Designing a nanobody against conger eel galectin

The surface this nanobody covers on galectin from the conger eel is mostly beta strands, with a hydrophobic patch beside a group of charged side chains and a polar loop.

Target sequence: MSDAEVKNIPFNASKQLTINGVPDDSFTINVGKSKDIIGLKYEVRFGKANEQSVIIMSCIKDGVVLHTQTETSFPFQKSRSFEVSISFGKDNFQIKINSHVMYFSNSLDAQDYDYIWSHGKVSIEGISIN

Starting nanobody: EVQLAESGGGLVEPGGSLRLSCAASGRSISGLVMGWGRQAPGKQRELVATITADGNTFYVDSVKGRFTISRDNAKNTVYLQMNSLKPEDTAVYYCNADDLLSDDPDYQSWGQGTQVTVSS

A model of the two together, with the target as the first chain:
């Protein structure tokens, strides 16, 4: 429902990105350099009846999905507030949701990411970078 | 807008092999992330394997080393080679097409499924 966007404020390895929100259904959090160059597309998919809810993490360069990773540990709940904390180093993004920690390869060799946005059925309440 | 039709399921003994095929129509799969999921009786459908347009693969731990996903974009077809099958692999297997480049967070299609039964 709502989109949120942060441009031109660098998110580098010395900082932590924190996003607070409340989901109504599936949504994405994207950490990139542009809409076509995304180091981490973090997609929260609420499954329909008899379908598993999953998180899909993707790396996209020049409009091509380079790789994906699926996590079946699903710490989100519709209508419940969340806090997602994201940091990264040379090798990995680290994504924390409460006590859950996930890792995803940092494949773009980017030293910072300066385009961050969300999309989908989520109410974003705040975005901060250290 | 993509229609997916699975085939190749059947009854096989433990340790055996099967190759599943997924024929896509209505749209080229060339730009899509393709995959296979499975649903055992009384359980939710779970992801099994995915393959990107450039051939990068992901497998869930339970099938690593035993299953191989591949694609033939010219034939608009995806395959799942299943070796060293176990009774725990018994499920309906579904082909999946996923447009991860879409801004719509859940833009995917599933086929009708093909039954795989691993039983002595």

All structures and binding outcomes here are computed predictions, and none comes from an experiment. Residues are numbered sequentially along each chain, without an antibody numbering scheme. Every edit is to the binder, and each mutant is compared with its parent, the best design so far.

Q: Gln108 in CDR3 hydrogen-bonds to target Arg45 and Glu51. Might the Gln108 to Glu mutant be expected to bind more poorly?

A: Yes, poorer binding is expected, and the parent stays. Glu108 forms a salt bridge with target Arg45, but repulsion from the target's nearby Glu51 probably outweighs it.

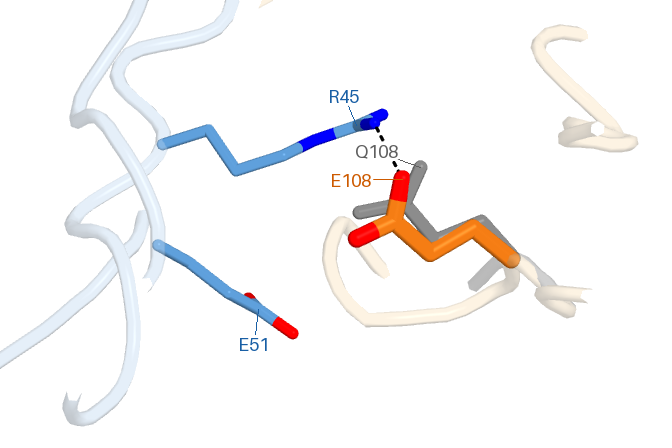
Gln108 to Glu beside target Arg45 and Glu51, with the old side chain gray, the new one orange and target residues blue. Only one of the repeated predictions is pictured each time, with dashes for its possible hydrogen bonds; some don't hold up in repeat predictions, and the text doesn't count them.

Q: In CDR3, Leu100 packs against target Ile56 and Val65, Asp103 grazes target Lys35 and His119, and Asp106 contacts target Glu43 and Arg45. Is combining Leu100 to Phe, Asp103 to Ile and Asp106 to Phe expected to enhance or reduce affinity?

A: It is expected to reduce it, and is dropped. Both rings add packing, but binder Ser102 loses its backbone hydrogen bond to target Lys41, and a framework salt bridge disappears. No single edit can be blamed.

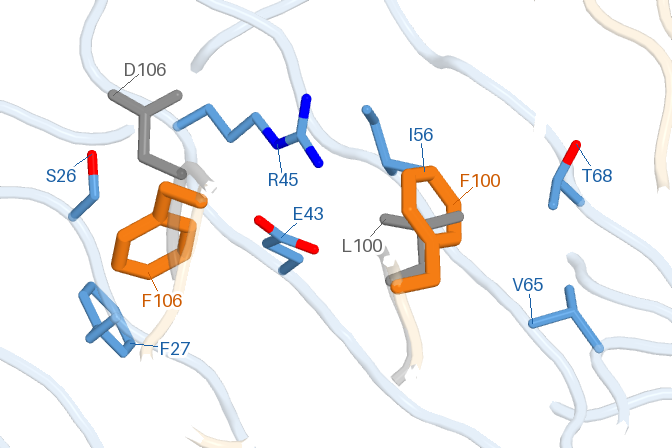
Leu100 to Phe and Asp106 to Phe, with target Phe27, Arg45, Ile56 and Val65.

Q: In CDR2, Thr52 rests on target His67 and Phe58 on target Gln69 and Thr70, while CDR3's Asp103 makes little contact. Do Thr52 to Ile, Phe58 to Gln and Asp103 to Pro weaken or strengthen the association?

A: They strengthen it in the prediction, giving a new parent. Ile52 packs against target Thr68, and Gln58 hydrogen-bonds to that residue's backbone. This pairing may suit an exposed strand, though the edits are not tested separately.

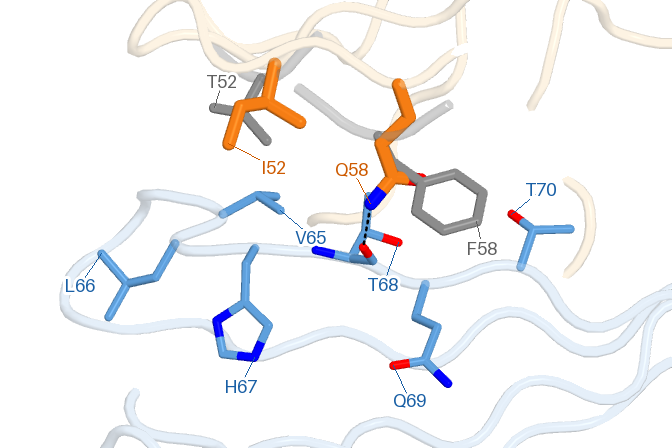
Thr52 to Ile and Phe58 to Gln along target Val65 through Thr70.

Q: Asp104 in CDR3 hydrogen-bonds to target His119. Might Asp104 to Ile be expected to impair binding?

A: No; predicted binding is similar, and the parent stays. Ile104 only brushes the histidine, suggesting that the bond is dispensable.

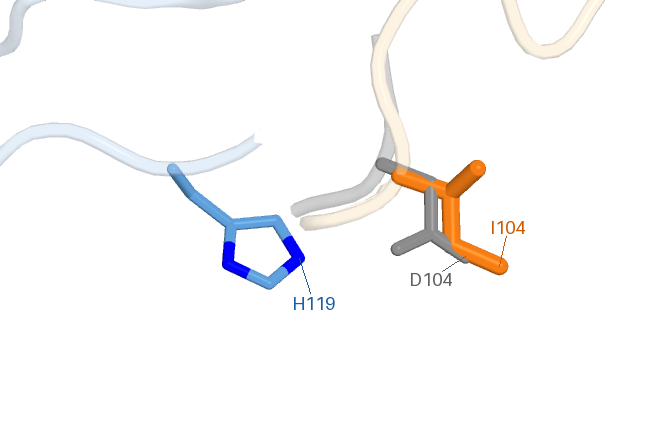
Asp104 to Ile beside target His119.

Q: Asp98 in CDR3 forms a salt bridge with target Arg45. Is Asp98 to Tyr expected to be affinity-enhancing or affinity-reducing?

A: It is expected to be strongly reducing, so Asp98 stays. The mutant cannot be placed reliably on the target. The charge is gone, but the larger problem may be fitting a bulky ring here.

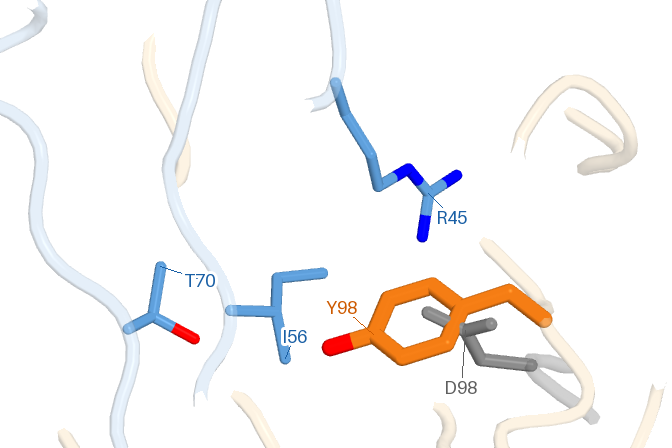
Asp98 to Tyr with target Arg45, Ile56 and Thr70.

Q: Leu101 in CDR3 lies against target Ile60, Gly63, Val64 and Val65. Does Leu101 to Tyr weaken or strengthen the association?

A: It is predicted to do neither, and is not kept. Tyr101 hydrogen-bonds to target Asp36 but leaves both valines, perhaps an even trade.

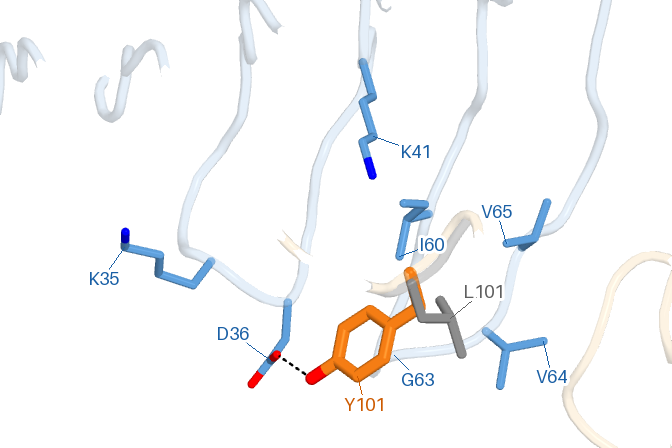
Leu101 to Tyr with target Asp36, Ile60, Val64 and Val65.

Q: Ile52 contacts target Thr68, Pro103 grazes target Thr28, Trp117 and His119, Asp104 bonds to that histidine, and Tyr107 brushes target Arg45. Might a mutant with Ile52 to Val, Pro103 to Val, Asp104 to Gly and Tyr107 to Phe bind more poorly?

A: Yes, far poorer binding is expected, and the parent stays. The pose shifts, with Val103 against target Ser26 through Thr28, and the framework loses its hold on target Asn50. Removing proline and adding glycine may loosen CDR3, but no cause is isolated.

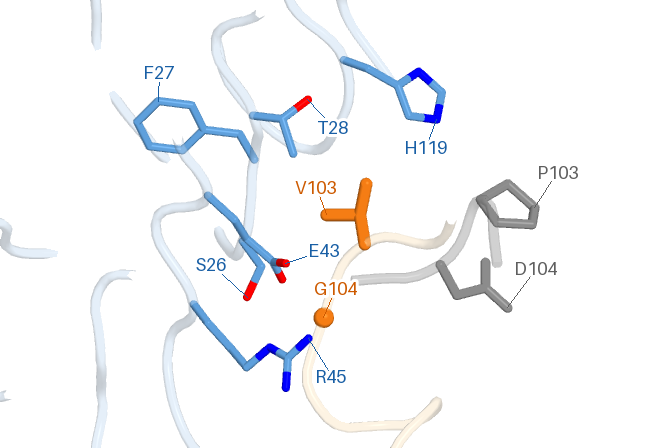
Pro103 to Val and Asp104 to Gly near target Phe27, Glu43 and His119, with the old binder laid onto the new pose.

Q: Val33 in CDR1 only just reaches target Val65. Is Val33 to Met expected to enhance or reduce affinity?

A: It is expected to enhance it, and joins the parent. Met33 merely grazes target Thr68, but binder Leu100 regains target Val65 while leaving target Ile56, so the benefit may be indirect.

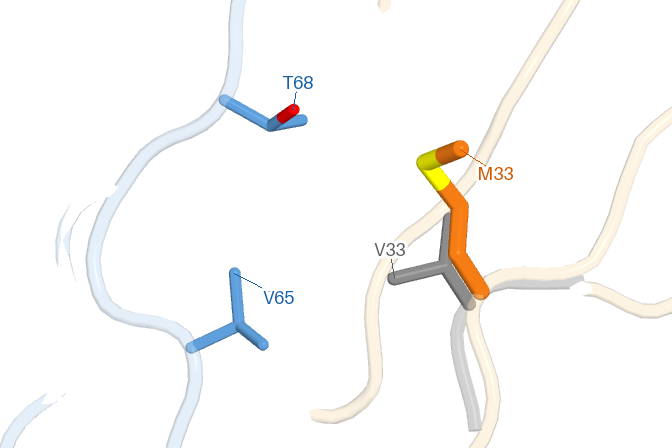
Val33 to Met with target Val65 and Thr68.

Q: Gln108 still hydrogen-bonds to target Arg45 and Glu51. Does Gln108 to Tyr weaken or strengthen the association?

A: Neither, as modelled, so the parent stays. Tyr108 packs against both residues and keeps the bond to the glutamate. Lost hydrogen bonds from binder Asp104 and Asp106 may offset that packing.

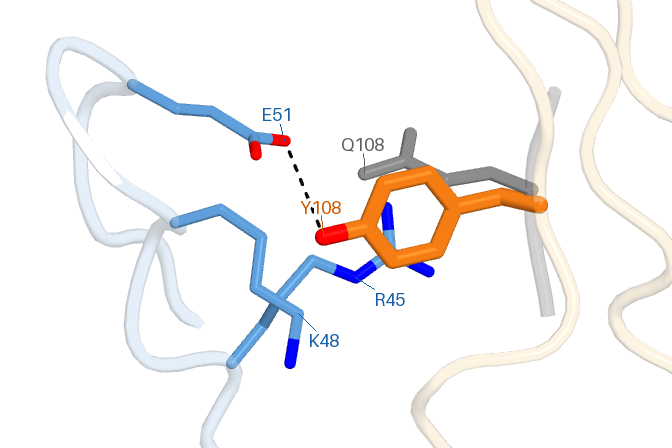
Gln108 to Tyr with target Arg45, Lys48 and Glu51.

Q: With Met33 present, Leu101 covers target Ile60, Gly63 and Val65. Might the Leu101 to Tyr mutant bind more poorly than this parent?

A: Yes, poorer binding is expected, and leucine stays. Tyrosine again trades target Val65 for target Asp36. The contacts do not clearly explain why this now costs more.

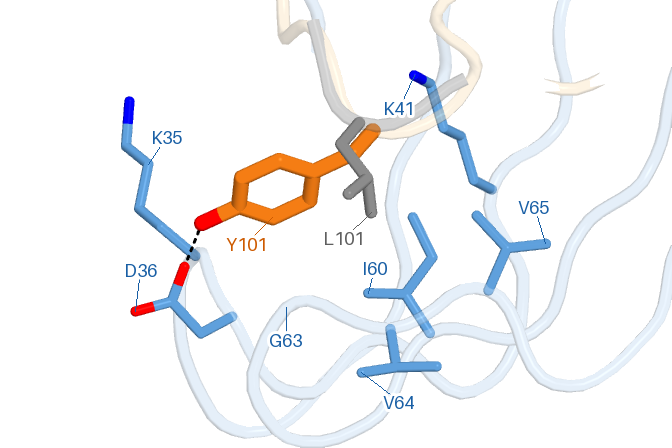
Leu101 to Tyr with target Asp36, Ile60, Gly63 and Val65.

Q: Asp54 in CDR2 lightly touches target Leu66. Is Asp54 to Asn expected to be affinity-enhancing or affinity-reducing?

A: It is expected to be enhancing, and is carried forward. Asn54 hydrogen-bonds to the backbone of target Leu66, probably because its amide can donate to a carbonyl, which a charged aspartate cannot.

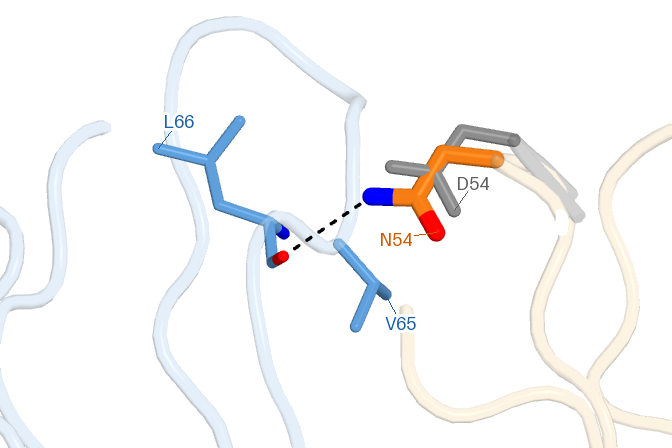
Asp54 to Asn with target Val65 and Leu66.

Q: Asn56 in CDR2 grazes target Leu66, Gln58 bonds to the backbone of target Thr68 and Thr70, and Pro103 brushes target His119. Do Asn56 to Arg, Gln58 to Asn and Pro103 to Asp weaken or strengthen the association?

A: They are predicted to do neither, and are dropped. Arg56 bonds to the target backbone, and Asp103 pairs with target Lys35 and Trp117. The shorter Asn58 loses its backbone bonds, possibly cancelling those gains.

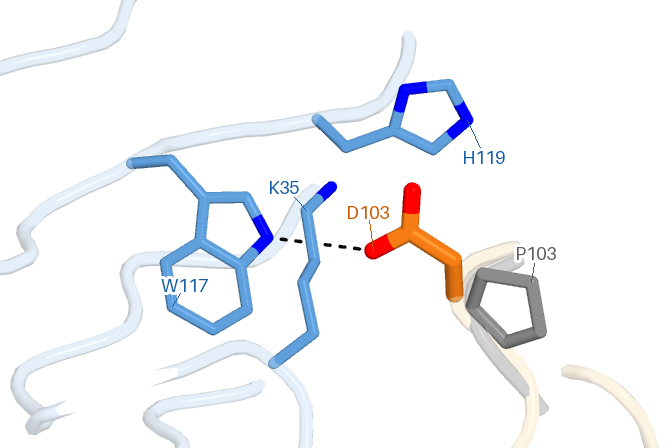
Pro103 to Asp with target Lys35, Trp117 and His119.

Q: In the parent carrying Asn54, Gln108 bridges target Arg45 and Glu51. Might Gln108 to Tyr impair binding here?

A: No; similar binding is expected, and the parent stays. Added ring packing again appears to be balanced by hydrogen bonds lost elsewhere in CDR3.

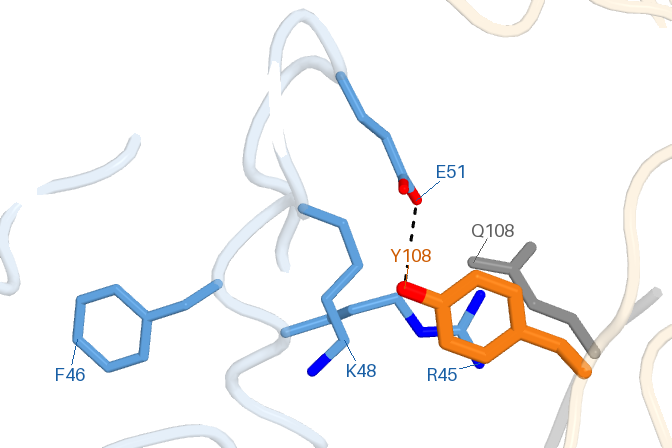
Gln108 to Tyr with target Arg45, Phe46, Lys48 and Glu51.

Q: Asn56 has only marginal contact with target Leu66. Is Asn56 to Leu expected to enhance or reduce affinity?

A: It is expected to do neither, and is not kept. Leu56 just skims target Leu66 and His67, suggesting a peripheral position.

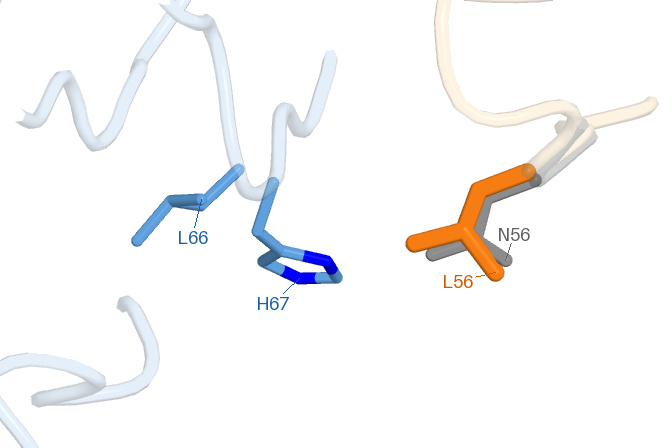
Asn56 to Leu with target Leu66 and His67.

Q: Asn56 sits near target Leu66, while target Arg45 takes a salt bridge from Asp98, a light touch from Tyr107 and a hydrogen bond from Gln108. Do Asn56 to Leu, Asp98 to Ala, Tyr107 to Asp and Gln108 to Tyr weaken or strengthen the association?

A: They strengthen the predicted association, and all enter the parent. Tyr108 lies against target Arg45 and Glu51, and binder Pro103 settles on target Trp117 and His119. Ala98 gives up the salt bridge, and Asp107 has no stable contact. The edits at 56 and 108 are each neutral alone, so the gain presumably comes from the other two or from the combination.

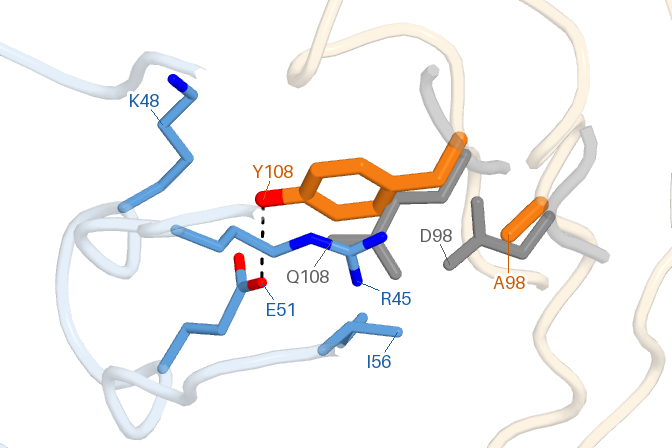
Gln108 to Tyr and Asp98 to Ala with target Arg45, Lys48, Glu51 and Ile56.

Q: Met33 grazes target Ile56 and Thr68. Might the Met33 to Val mutant be expected to bind more poorly?

A: Yes, poorer binding is expected, so methionine stays. Val33 packs against target Val65 while binder Leu100 loses it, again suggesting that methionine helps position CDR3.

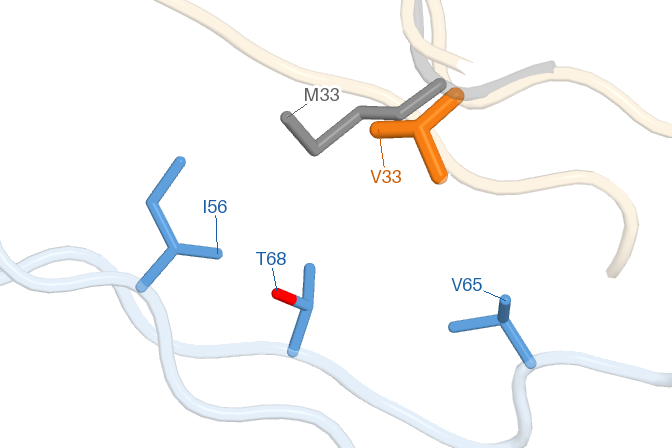
Met33 to Val with target Ile56, Val65 and Thr68.

Q: Ile52 rests on target Val65, His67 and Thr68, Leu101 covers target Ile60, Gly63 and Val65, and the Ser102 backbone bonds to target Lys41. Is combining Ile52 to Val, Leu101 to Asn and Ser102 to Leu expected to enhance or reduce affinity?

A: It is expected to reduce it greatly, and is dropped. No reliable pose emerges. Placing polar asparagine on the hydrophobic patch is a plausible cause, though the other edits may contribute.

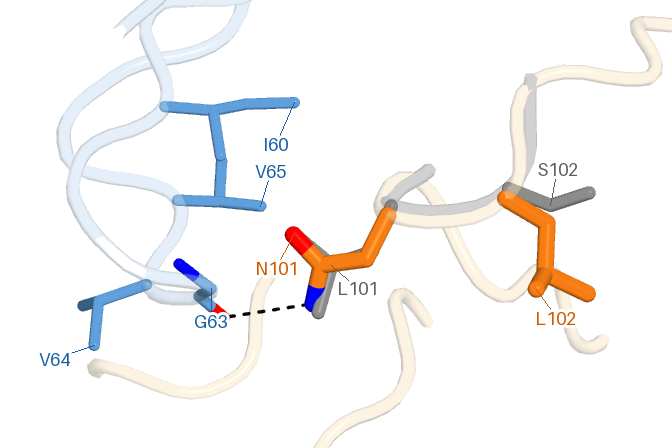
Leu101 to Asn and Ser102 to Leu with target Ile60, Gly63, Val64 and Val65.

Q: Tyr108 lies against target Arg45 and Glu51, hydrogen-bonding to the latter. Does Tyr108 to Leu weaken or strengthen the association?

A: It weakens the modelled association, so tyrosine stays. Leu108 makes no lasting contact, probably because it lacks the reach and polar tip of tyrosine or glutamine.

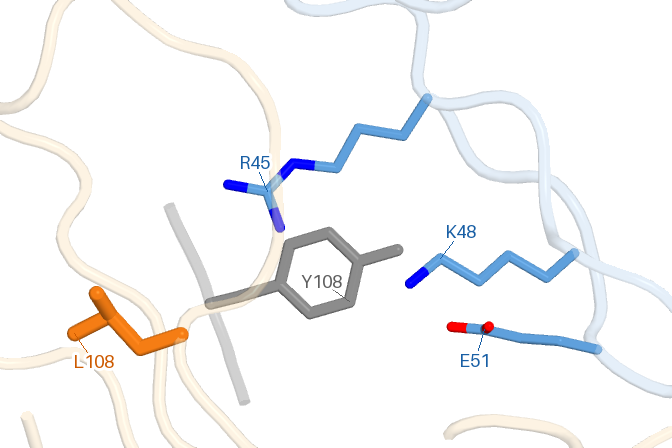
Tyr108 to Leu with target Arg45, Lys48 and Glu51.

The best design carries Met33, Ile52, Asn54, Leu56, Gln58, Ala98, Pro103, Asp107 and Tyr108. It is predicted to bind far better than the starting nanobody, with a confidently modelled interface.

Final sequence: EVQLAESGGGLVEPGGSLRLSCAASGRSISGLMMGWGRQAPGKQRELVATIIANGLTQYVDSVKGRFTISRDNAKNTVYLQMNSLKPEDTAVYYCNAADLLSPDPDDYSWGQGTQVTVSS

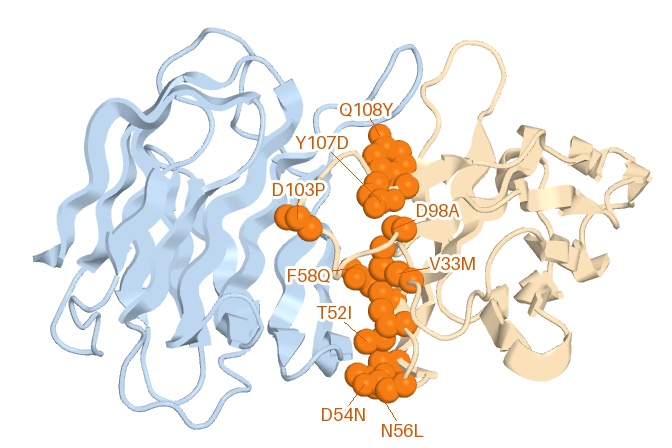
The final complex, with the target pale blue, the binder pale orange and side chains that differ from the start as orange spheres.

Along target Val65 through Thr70, the predictions favor a CDR2 that combines hydrophobic Ile52 with amides at 54 and 58 that reach the target backbone. In CDR3 they favor leucines at 100 and 101 around target Val65, apparently helped by CDR1's Met33, and retain backbone bonds to target Lys41. Binder Pro103 and Pro105 add packing near the target's aromatic residues. Binder position 108 suits an uncharged hydrogen-bonding side chain, while framework Gln44 and Arg45 hold the target loop from Asn50 to Gln52.

Binder positions 56 and 104 tolerate some change. The predictions disfavor glutamate or leucine at 108, a bulky ring at 98, valine at 33 and, once Met33 is present, tyrosine at 101.